Biochemist: The target is the Imm8 family immunity protein from Wielerella bovis: MLIPELKKISCLDYDLTEFPPEIRDNFCILLILKIGFAGKTNMDTFNVAVCSPKWLANHLEKPQSGRHMIIMQSFDFPELLILIRRILNHCQAETESLAIQKMTRYFAWELEDTSSLCYPYFYF

The starting minibinder is: NMEEAILEIKLYLVKQYYKILKKAINKVDEEREKAEKKLKKDKKDKKAKEKVEALSIAIAILQILIDIADILRQLIYRMLRKVKKKNN

Computed backbone of the complex, before any changes:
């Protein structure tokens, strides 16, 4: 069984280790996840939106699918990492292709067609 | 809306560039794996060692370019989100 490994996690606007306290319970950020497998240098990029319920209540105008979203009451980087790694362990598979297929249930894969505007961060 | 259309074109171009970079890094990685297998069979194969080193450098450079493309894509997503909300 191949288990996907989180190699790098970042977001454009914030240092995730020094997240601003003033928006800790009122945020929506887009994560960049670099995910690979042991012994391989190649990585795939995934995106996931992380939103708090307070932010959603103030910004959600039309129904949205929760696909490719993580909802957390307040930003907590260790807890976010625990959840992401638990999801990756759940995505283990016999092949890299199958593991990537499982991961696309939770995270937007780099080569997924976004021309149809299915990306939740895009719609908020 | 013209602003939205321009951003959609920019997003498309960045995605095409990203696809080219991914194809390139995958091909370079395949060649590196072949060279590593040769080196494993004959640890004194100087040509295989030099090829692994050169291709590893190429992969590192391509990864930097991919990271830049990821940032550009995320910036364009943000701009499109603002424009689409304004035109809502």
């Amino acid at each position: 069984m191949l288990i996907p490994e989180l190699k790098k996690i970042s977001c454009l606007d914030y240092d995730l280790t020094e997240f601003p306290p003033e928006i800790r319970d009122n945020f929506c950020i887009l994560l960049i996840l670099k995910i690979g497998f042991a012994g391989k240098t190649n990585m795939d990029t995934f995106n996931v939106a992380v939103c708090s319920p307070k932010w959603l209540a103030n910004h959600l105008e039309k129904p949205q699918s929760g696909r490719h979203m993580i909802i957390m009451q307040s930003f907590d980087f260790p807890e976010l990492l625990i959840l992401i790694r638990r999801i990756l362990n759940h995505c283990q598979a016999e092949t890299e292709s199958l593991a990537i297929q499982k991961m696309t249930r939770y995270f937007a894969w780099e080569l997924e067609d976004t021309s149809s505007l299915c990306y939740p961060y895009f719609y908020f | 809306n013209m602003e939205e259309a321009i951003l959609e074109i920019k997003l498309y171009l960045v995605k095409q560039y990203y696809k080219i970079l991914k194809k390139a890094i995958n091909k370079v990685d395949e060649e590196r794996e072949k060279a590593e297998k040769k080196l494993k069979k004959d640890k004194k194969d100087k040509k295989a060692k030099e090829k692994v080193e050169a291709l590893s450098i190429a992969i590192a450079i391509l990864q930097i370019l991919i990271d830049i493309a990821d940032i550009l894509r995320q910036l364009i997503y943000r701009m499109l989100r603002k424009v689409k909300k304004k035109n809502n």

Structural biologist: All structures and outcomes here are computed rather than measured, so real binding may differ.

Biochemist: Do R73Y and Q74S leave the target bound more firmly?

Structural biologist: No, less firmly, by prediction. On binder helix 2, Arg73 hydrogen-bonds to target Asn47, and Gln74 rests against target Leu30 and Ile32. The mutant cannot be placed reliably, so its contacts are unknown. The starting design remains the parent.

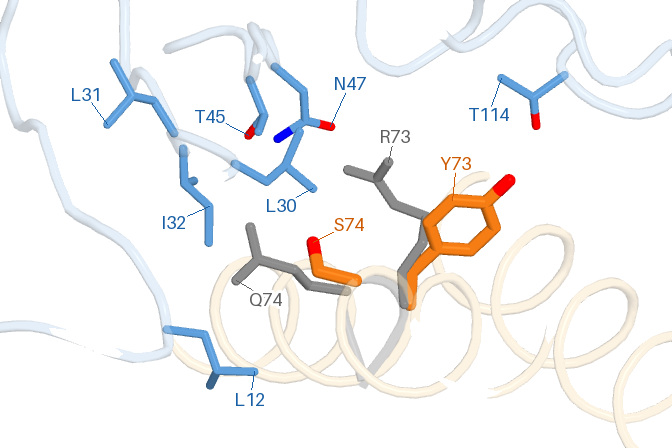
R73Y and Q74S overlaid on the parent's pose near target Leu30, Ile32 and Asn47, with old side chains gray, new ones orange and target residues blue. Each close-up shows one of several predicted models, with close polar atoms joined by dashes; some don't hold up in repeat predictions, and the text doesn't count them.

Biochemist: Do N26D and E33D, on helix 1, improve recognition?

Structural biologist: Yes, predicted recognition improves. Asn26 only grazes target Asn42, whereas Asp26 hydrogen-bonds to it, perhaps because a carboxylate is a stronger acceptor. Shortening Glu33 gives up a salt bridge to target Lys40. Both mutations carry forward, though their effects cannot be separated.

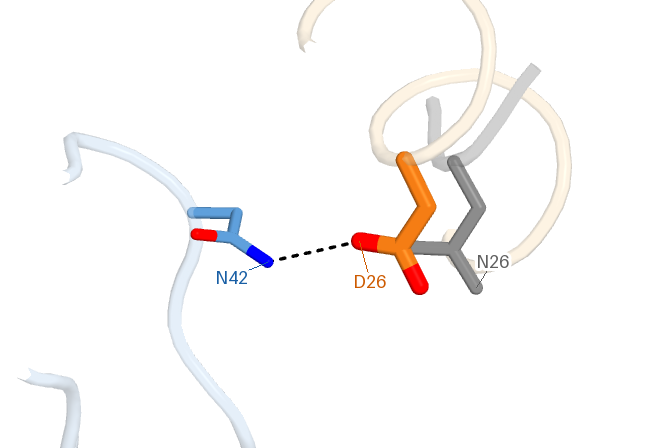
N26D beside target Asn42.

Biochemist: Compared with this parent, do Y77V and K84Y improve binding?

Structural biologist: No, predicted binding declines sharply. Tyr77 on helix 2 lies against target Leu30 and Tyr119, while the smaller valine just brushes Tyr119. Position 84 makes no lasting contact either way, so losing the ring's reach is the likelier cause.

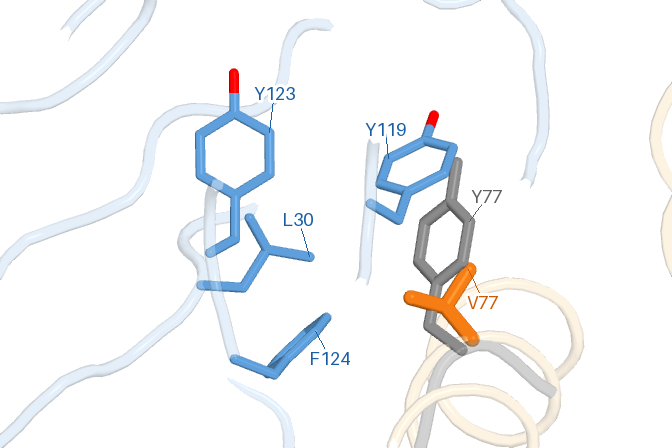
Y77V with target Leu30 and Tyr119.

Biochemist: Do K22I and D67K make the binder stick better?

Structural biologist: No, they make modelled binding much worse, leaving no dependable pose. Lys22 on helix 1 lies against target Asp44, and isoleucine removes that favorable charge. Asp67 on helix 2 skims target Lys8 and Lys34, which could repel a lysine.

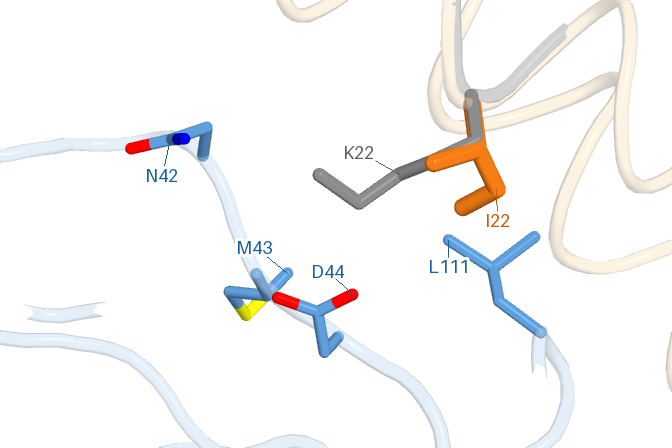
K22I overlaid on the parent's pose near target Asn42, Met43 and Asp44.

Biochemist: Should R78Q with R81L keep, gain or lose binding?

Structural biologist: It is expected to lose a great deal, and the pose shifts. On helix 2, Gln78 touches target Leu12 and Leu30 but lacks Arg78's salt bridge to target Asp13. Leu81 trades arginine's contacts with target Tyr121 and Phe124 for Tyr119, Phe122 and Tyr123. The new nonpolar contacts apparently do not compensate.

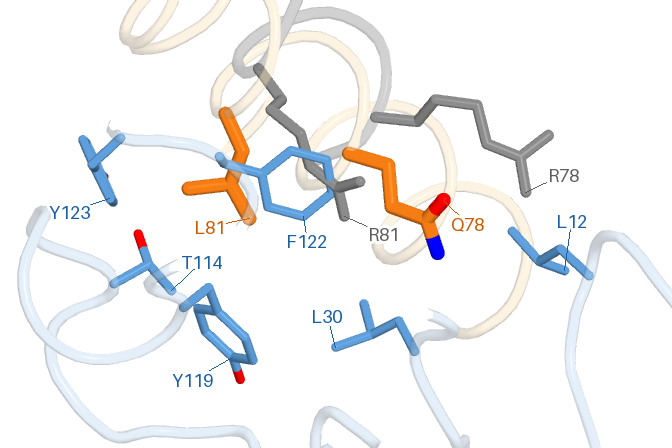
R78Q and R81L near target Leu12, Leu30, Tyr119 and Phe122, with the parent overlaid on the new pose.

Biochemist: Does the L11S, D67Q mutant bind more tightly or more loosely?

Structural biologist: Far more loosely, the prediction says, with no trustworthy placement. Leu11 makes no regular target contact, though serine might destabilize helix 1. Gln67 again removes the negative charge near target Lys8 and Lys34. Asp67 may matter more than its light contact suggests.

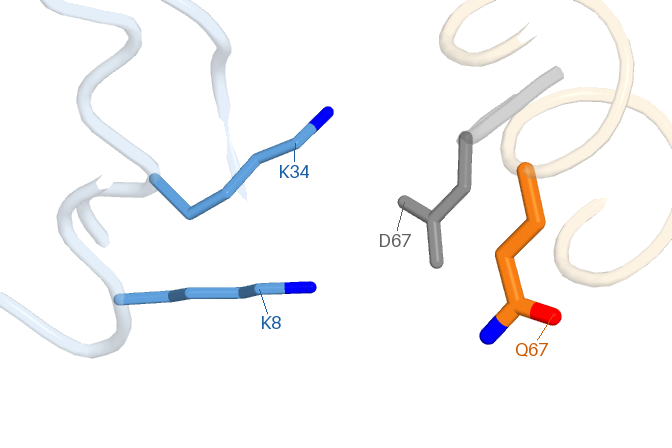
D67Q near target Lys8 and Lys34.

Biochemist: Do D70V and R81Q leave the target held more firmly?

Structural biologist: Yes, much more firmly in the prediction, and both carry forward. Asp70 on helix 2 touches target Ile32 and pairs with Lys34. Valine gives up that salt bridge but nestles against target Ile32, Thr45 and Glu110. Gln81 lets go of target Tyr121 and Phe124, while binder Ile71 gains contact with target Leu12. Replacing a charge with nonpolar packing at 70 plausibly drives the gain, though it is not isolated.

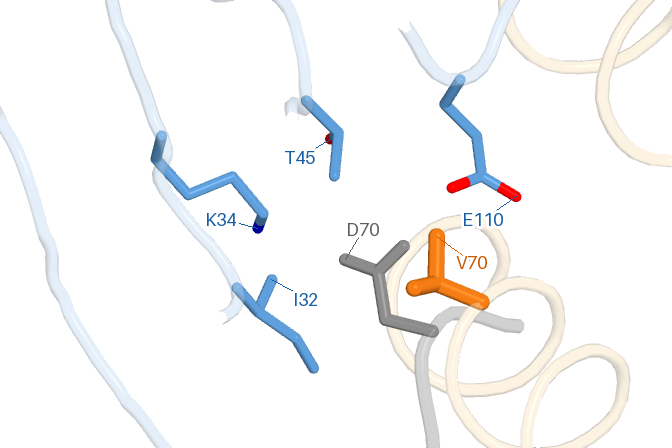
D70V among target Ile32, Lys34, Thr45 and Glu110.

Biochemist: Do K15H and Q74I improve recognition?

Structural biologist: Yes, computed recognition improves, and this becomes the parent. Lys15 on helix 1 has no stable partner, but histidine meets target Leu111 and hydrogen-bonds to the Glu112 backbone. Ile74 drops glutamine's hydrogen bond to target Asn47 and adds Leu12 to its Leu30 and Ile32 contacts, a good match for that greasy patch. Either mutation could contribute.

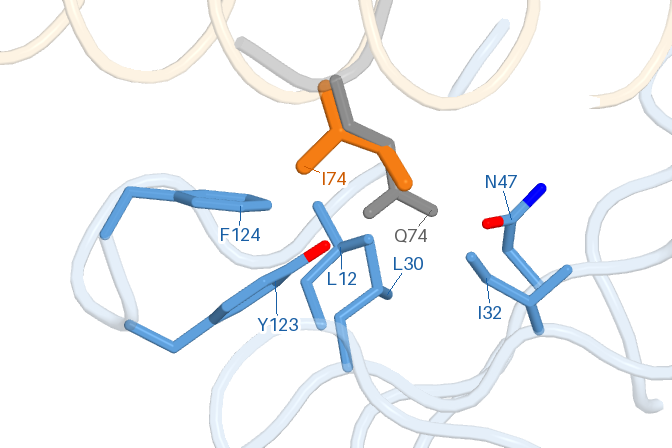
Q74I with target Leu12, Leu30, Ile32 and Asn47.

Biochemist: Against the new parent, do D29T and R32V improve binding?

Structural biologist: No, predicted binding is on a par, so the parent stays. Asp29 and Arg32 on helix 1 both hydrogen-bond to target Thr41. Thr29 instead leans on target Thr41 and Asn42, and Val32 hardly reaches Thr41. Binder Asp33 picks up a bond to that threonine, which may compensate.

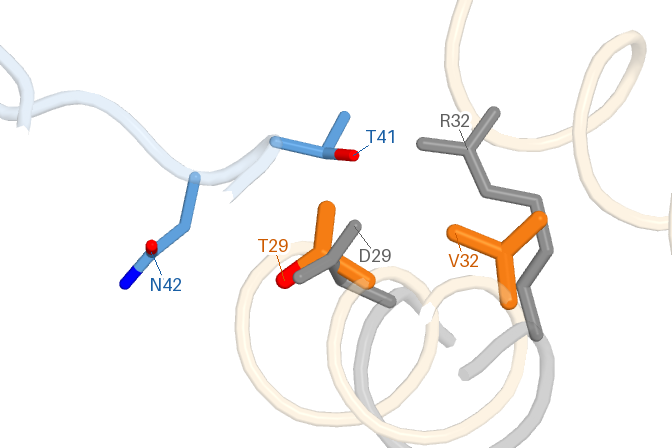
D29T and R32V beside target Thr41 and Asn42.

Biochemist: Do R32K and V70T make it stick better?

Structural biologist: No, modelled binding gets worse. Lys32 loses arginine's hydrogen bond to target Thr41. Thr70 keeps contact with target Ile32 and Glu110, even hydrogen-bonding to the latter, but loses Thr45. Since the previous mutant tolerates losing Arg32, I suspect the polar hydroxyl at 70.

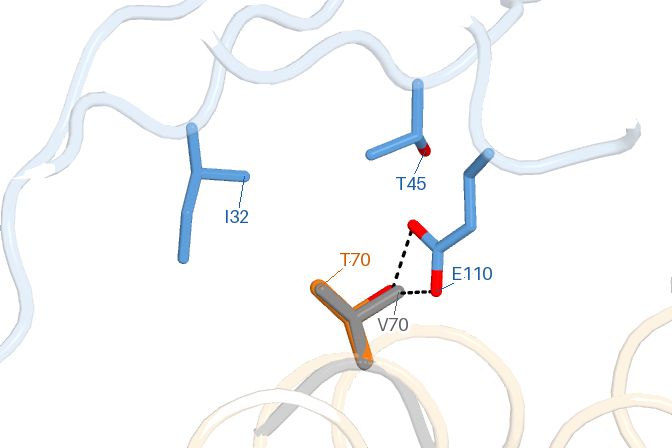
V70T with target Ile32, Thr45 and Glu110.

Biochemist: Is D29N with R78Q expected to keep, gain or lose binding?

Structural biologist: Likely to lose it heavily. Asn29 keeps the hydrogen bond to target Thr41 and adds one to Asn42. Gln78, however, gives up arginine's salt bridge to target Asp13 and its contact with Phe124, merely grazing Tyr121. Both mutants containing R78Q fare badly, which points to that mutation.

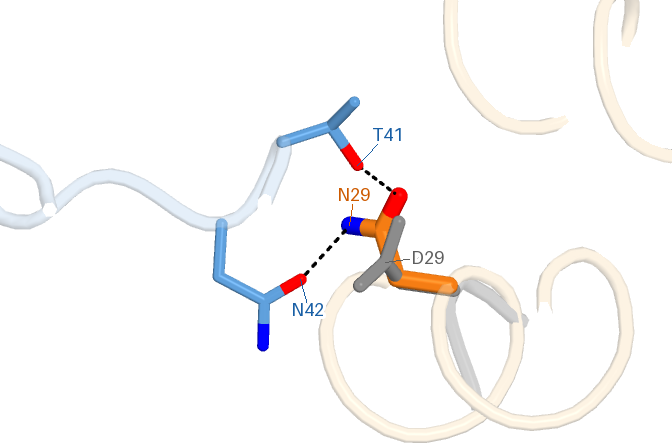
D29N beside target Thr41 and Asn42.

Biochemist: Do D26N and V70A tighten or loosen binding?

Structural biologist: They are predicted to loosen it greatly. Asn26 still hydrogen-bonds to target Asn42, but Ala70 loses valine's hold on target Ile32, Thr45 and Glu110. Binder Arg73 also loses target Asn47 and Glu110. Alanine is probably too small to fill the site.

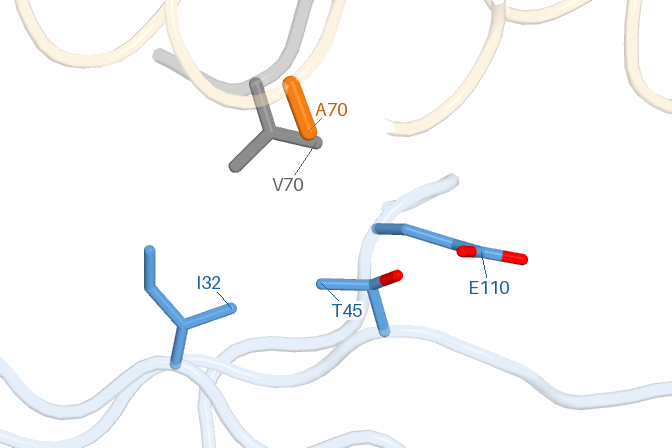
V70A with target Ile32, Thr45 and Glu110.

Biochemist: Do D26E and I74N give a firmer hold?

Structural biologist: No, a much weaker one is predicted. Glu26 preserves the bond to target Asn42. Where Ile74 fits against target Leu12, Leu30 and Ile32, asparagine only skims Leu12, Ile32 and Asn47. A short polar amide seems poorly suited to this hydrophobic surface.

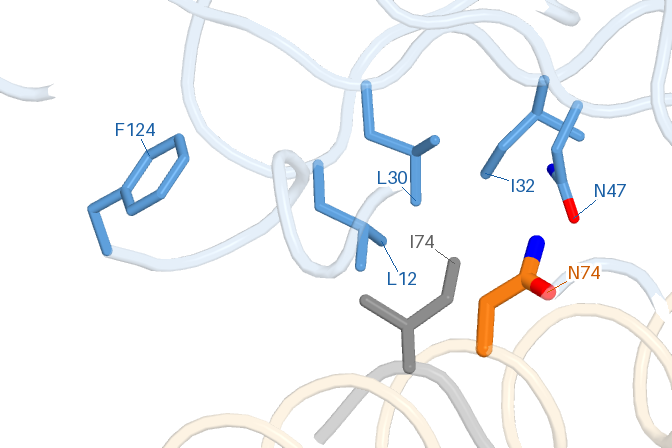
I74N near target Leu12, Leu30, Ile32 and Asn47.

Biochemist: Do K19E and R73N improve recognition?

Structural biologist: No, computed recognition worsens greatly. Lys19 on helix 1 lies along target Leu111, a contact glutamate loses. Asn73 touches that leucine but forfeits arginine's hydrogen bond to target Asn47 and salt bridge to Glu110. Both mutations also make the binder more negative, which may be unfavorable near acidic target residues.

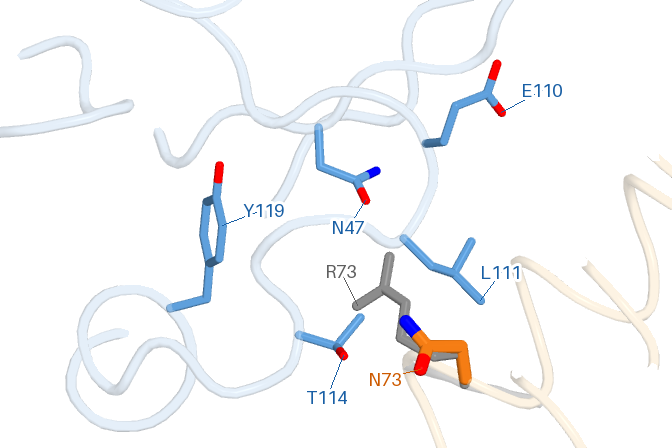
R73N with target Asn47, Glu110 and Leu111.

Biochemist: Compared with the parent, do R73M and Q81F improve binding?

Structural biologist: No, predicted binding falls steeply, and the pose moves. Met73 also swaps target Asn47 and Glu110 for Leu111. Gln81 only brushes target Tyr121, whereas phenylalanine engages Cys118, Phe122 and Tyr123. Meanwhile binder His15, Tyr18 and Lys19 all leave target Leu111, so the new contacts may come at helix 1's expense.

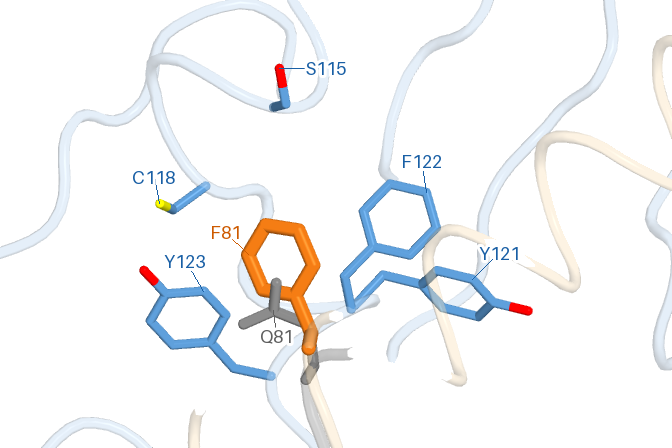
Q81F near target Cys118, Tyr121, Phe122 and Tyr123.

Biochemist: Do Q63F and I74V make the binder stick better?

Structural biologist: No, modelled binding stays roughly where it is, and the parent is retained. On helix 2, Gln63 grazes target Lys34 and Met43, while phenylalanine covers Thr41, Asn42 and Met43. Val74 keeps target Leu12 and Leu30 but loses Ile32. Both may be neutral, or a gain may cancel a loss.

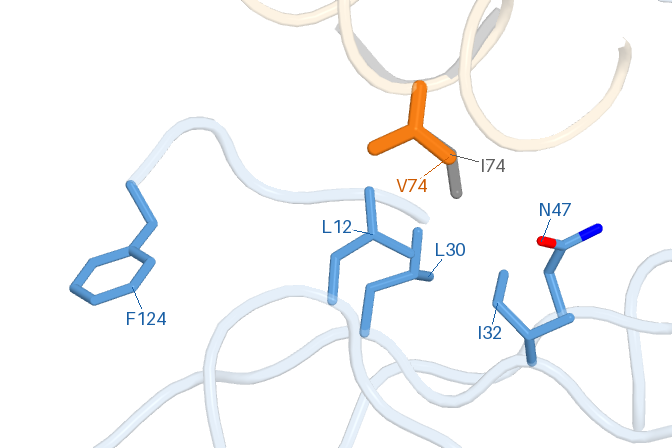
I74V with target Leu12, Leu30 and Ile32.

Biochemist: Should K22M with Q81M keep, gain or lose binding?

Structural biologist: A large loss is expected, with no reliable pose. Lys22 hydrogen-bonds to target Asn42 and the Met43 backbone, pairs with Asp44 and touches Leu111. Methionine has similar length but lacks the charged tip for those polar bonds. Gln81 has little contact to lose, although Met81 could still share the blame.

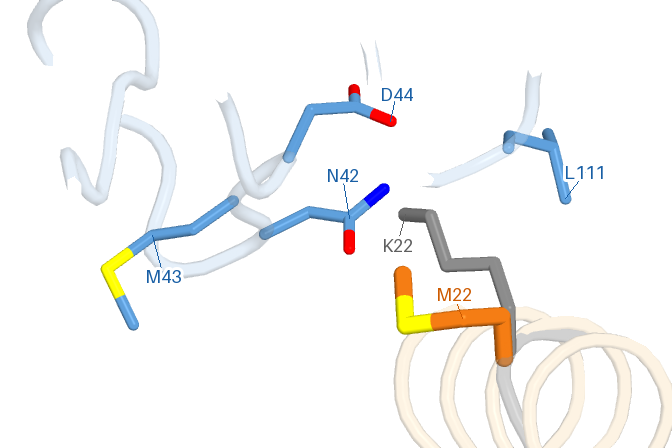
K22M overlaid on the parent's pose near target Asn42, Met43, Asp44 and Leu111.

Biochemist: Which design is best overall?

Structural biologist: The one carrying K15H, N26D, E33D, D70V, Q74I and R81Q. It is predicted to bind far better than the start, with a confidently modelled interface: NMEEAILEIKLYLVHQYYKILKKAIDKVDEERDKAEKKLKKDKKDKKAKEKVEALSIAIAILQILIDIAVILRILIYRMLQKVKKKNN

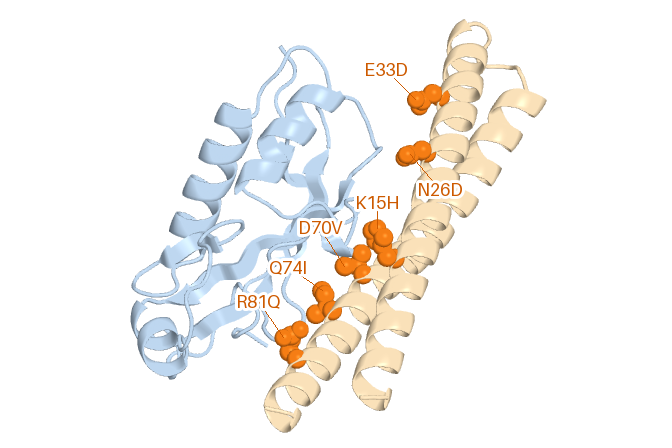
The final complex, with the target pale blue, the binder pale orange and side chains that differ from the start as orange spheres.

Biochemist: What does this target want from a binder?

Structural biologist: The predictions favor a hydrophobic center on helix 2: Val70 against target Ile32, Thr45 and Glu110, Ile71 against Leu12, and isoleucine or perhaps valine at 74 over Leu12 and Leu30. Binder Tyr77 adds a large ring against target Phe124.

Around that, they favor complementary charges: Lys22 for target Asp44, Asp67 for Lys34, Arg73 for Glu110 and Asn47, and Arg78 for Asp13. On helix 1, His15, Tyr18 and Lys19 cover target Leu111, and Asp26 bonds to Asn42. Binder positions 29, 32 and 63 look more forgiving.

They disfavor alanine or polar residues at 70 and 74, shrinking Tyr77, and removing those charges. Hydrophobic residues at 81 appear only in mutants with shifted or uncertain poses. Since every mutant changes two positions, each single-residue preference remains an inference.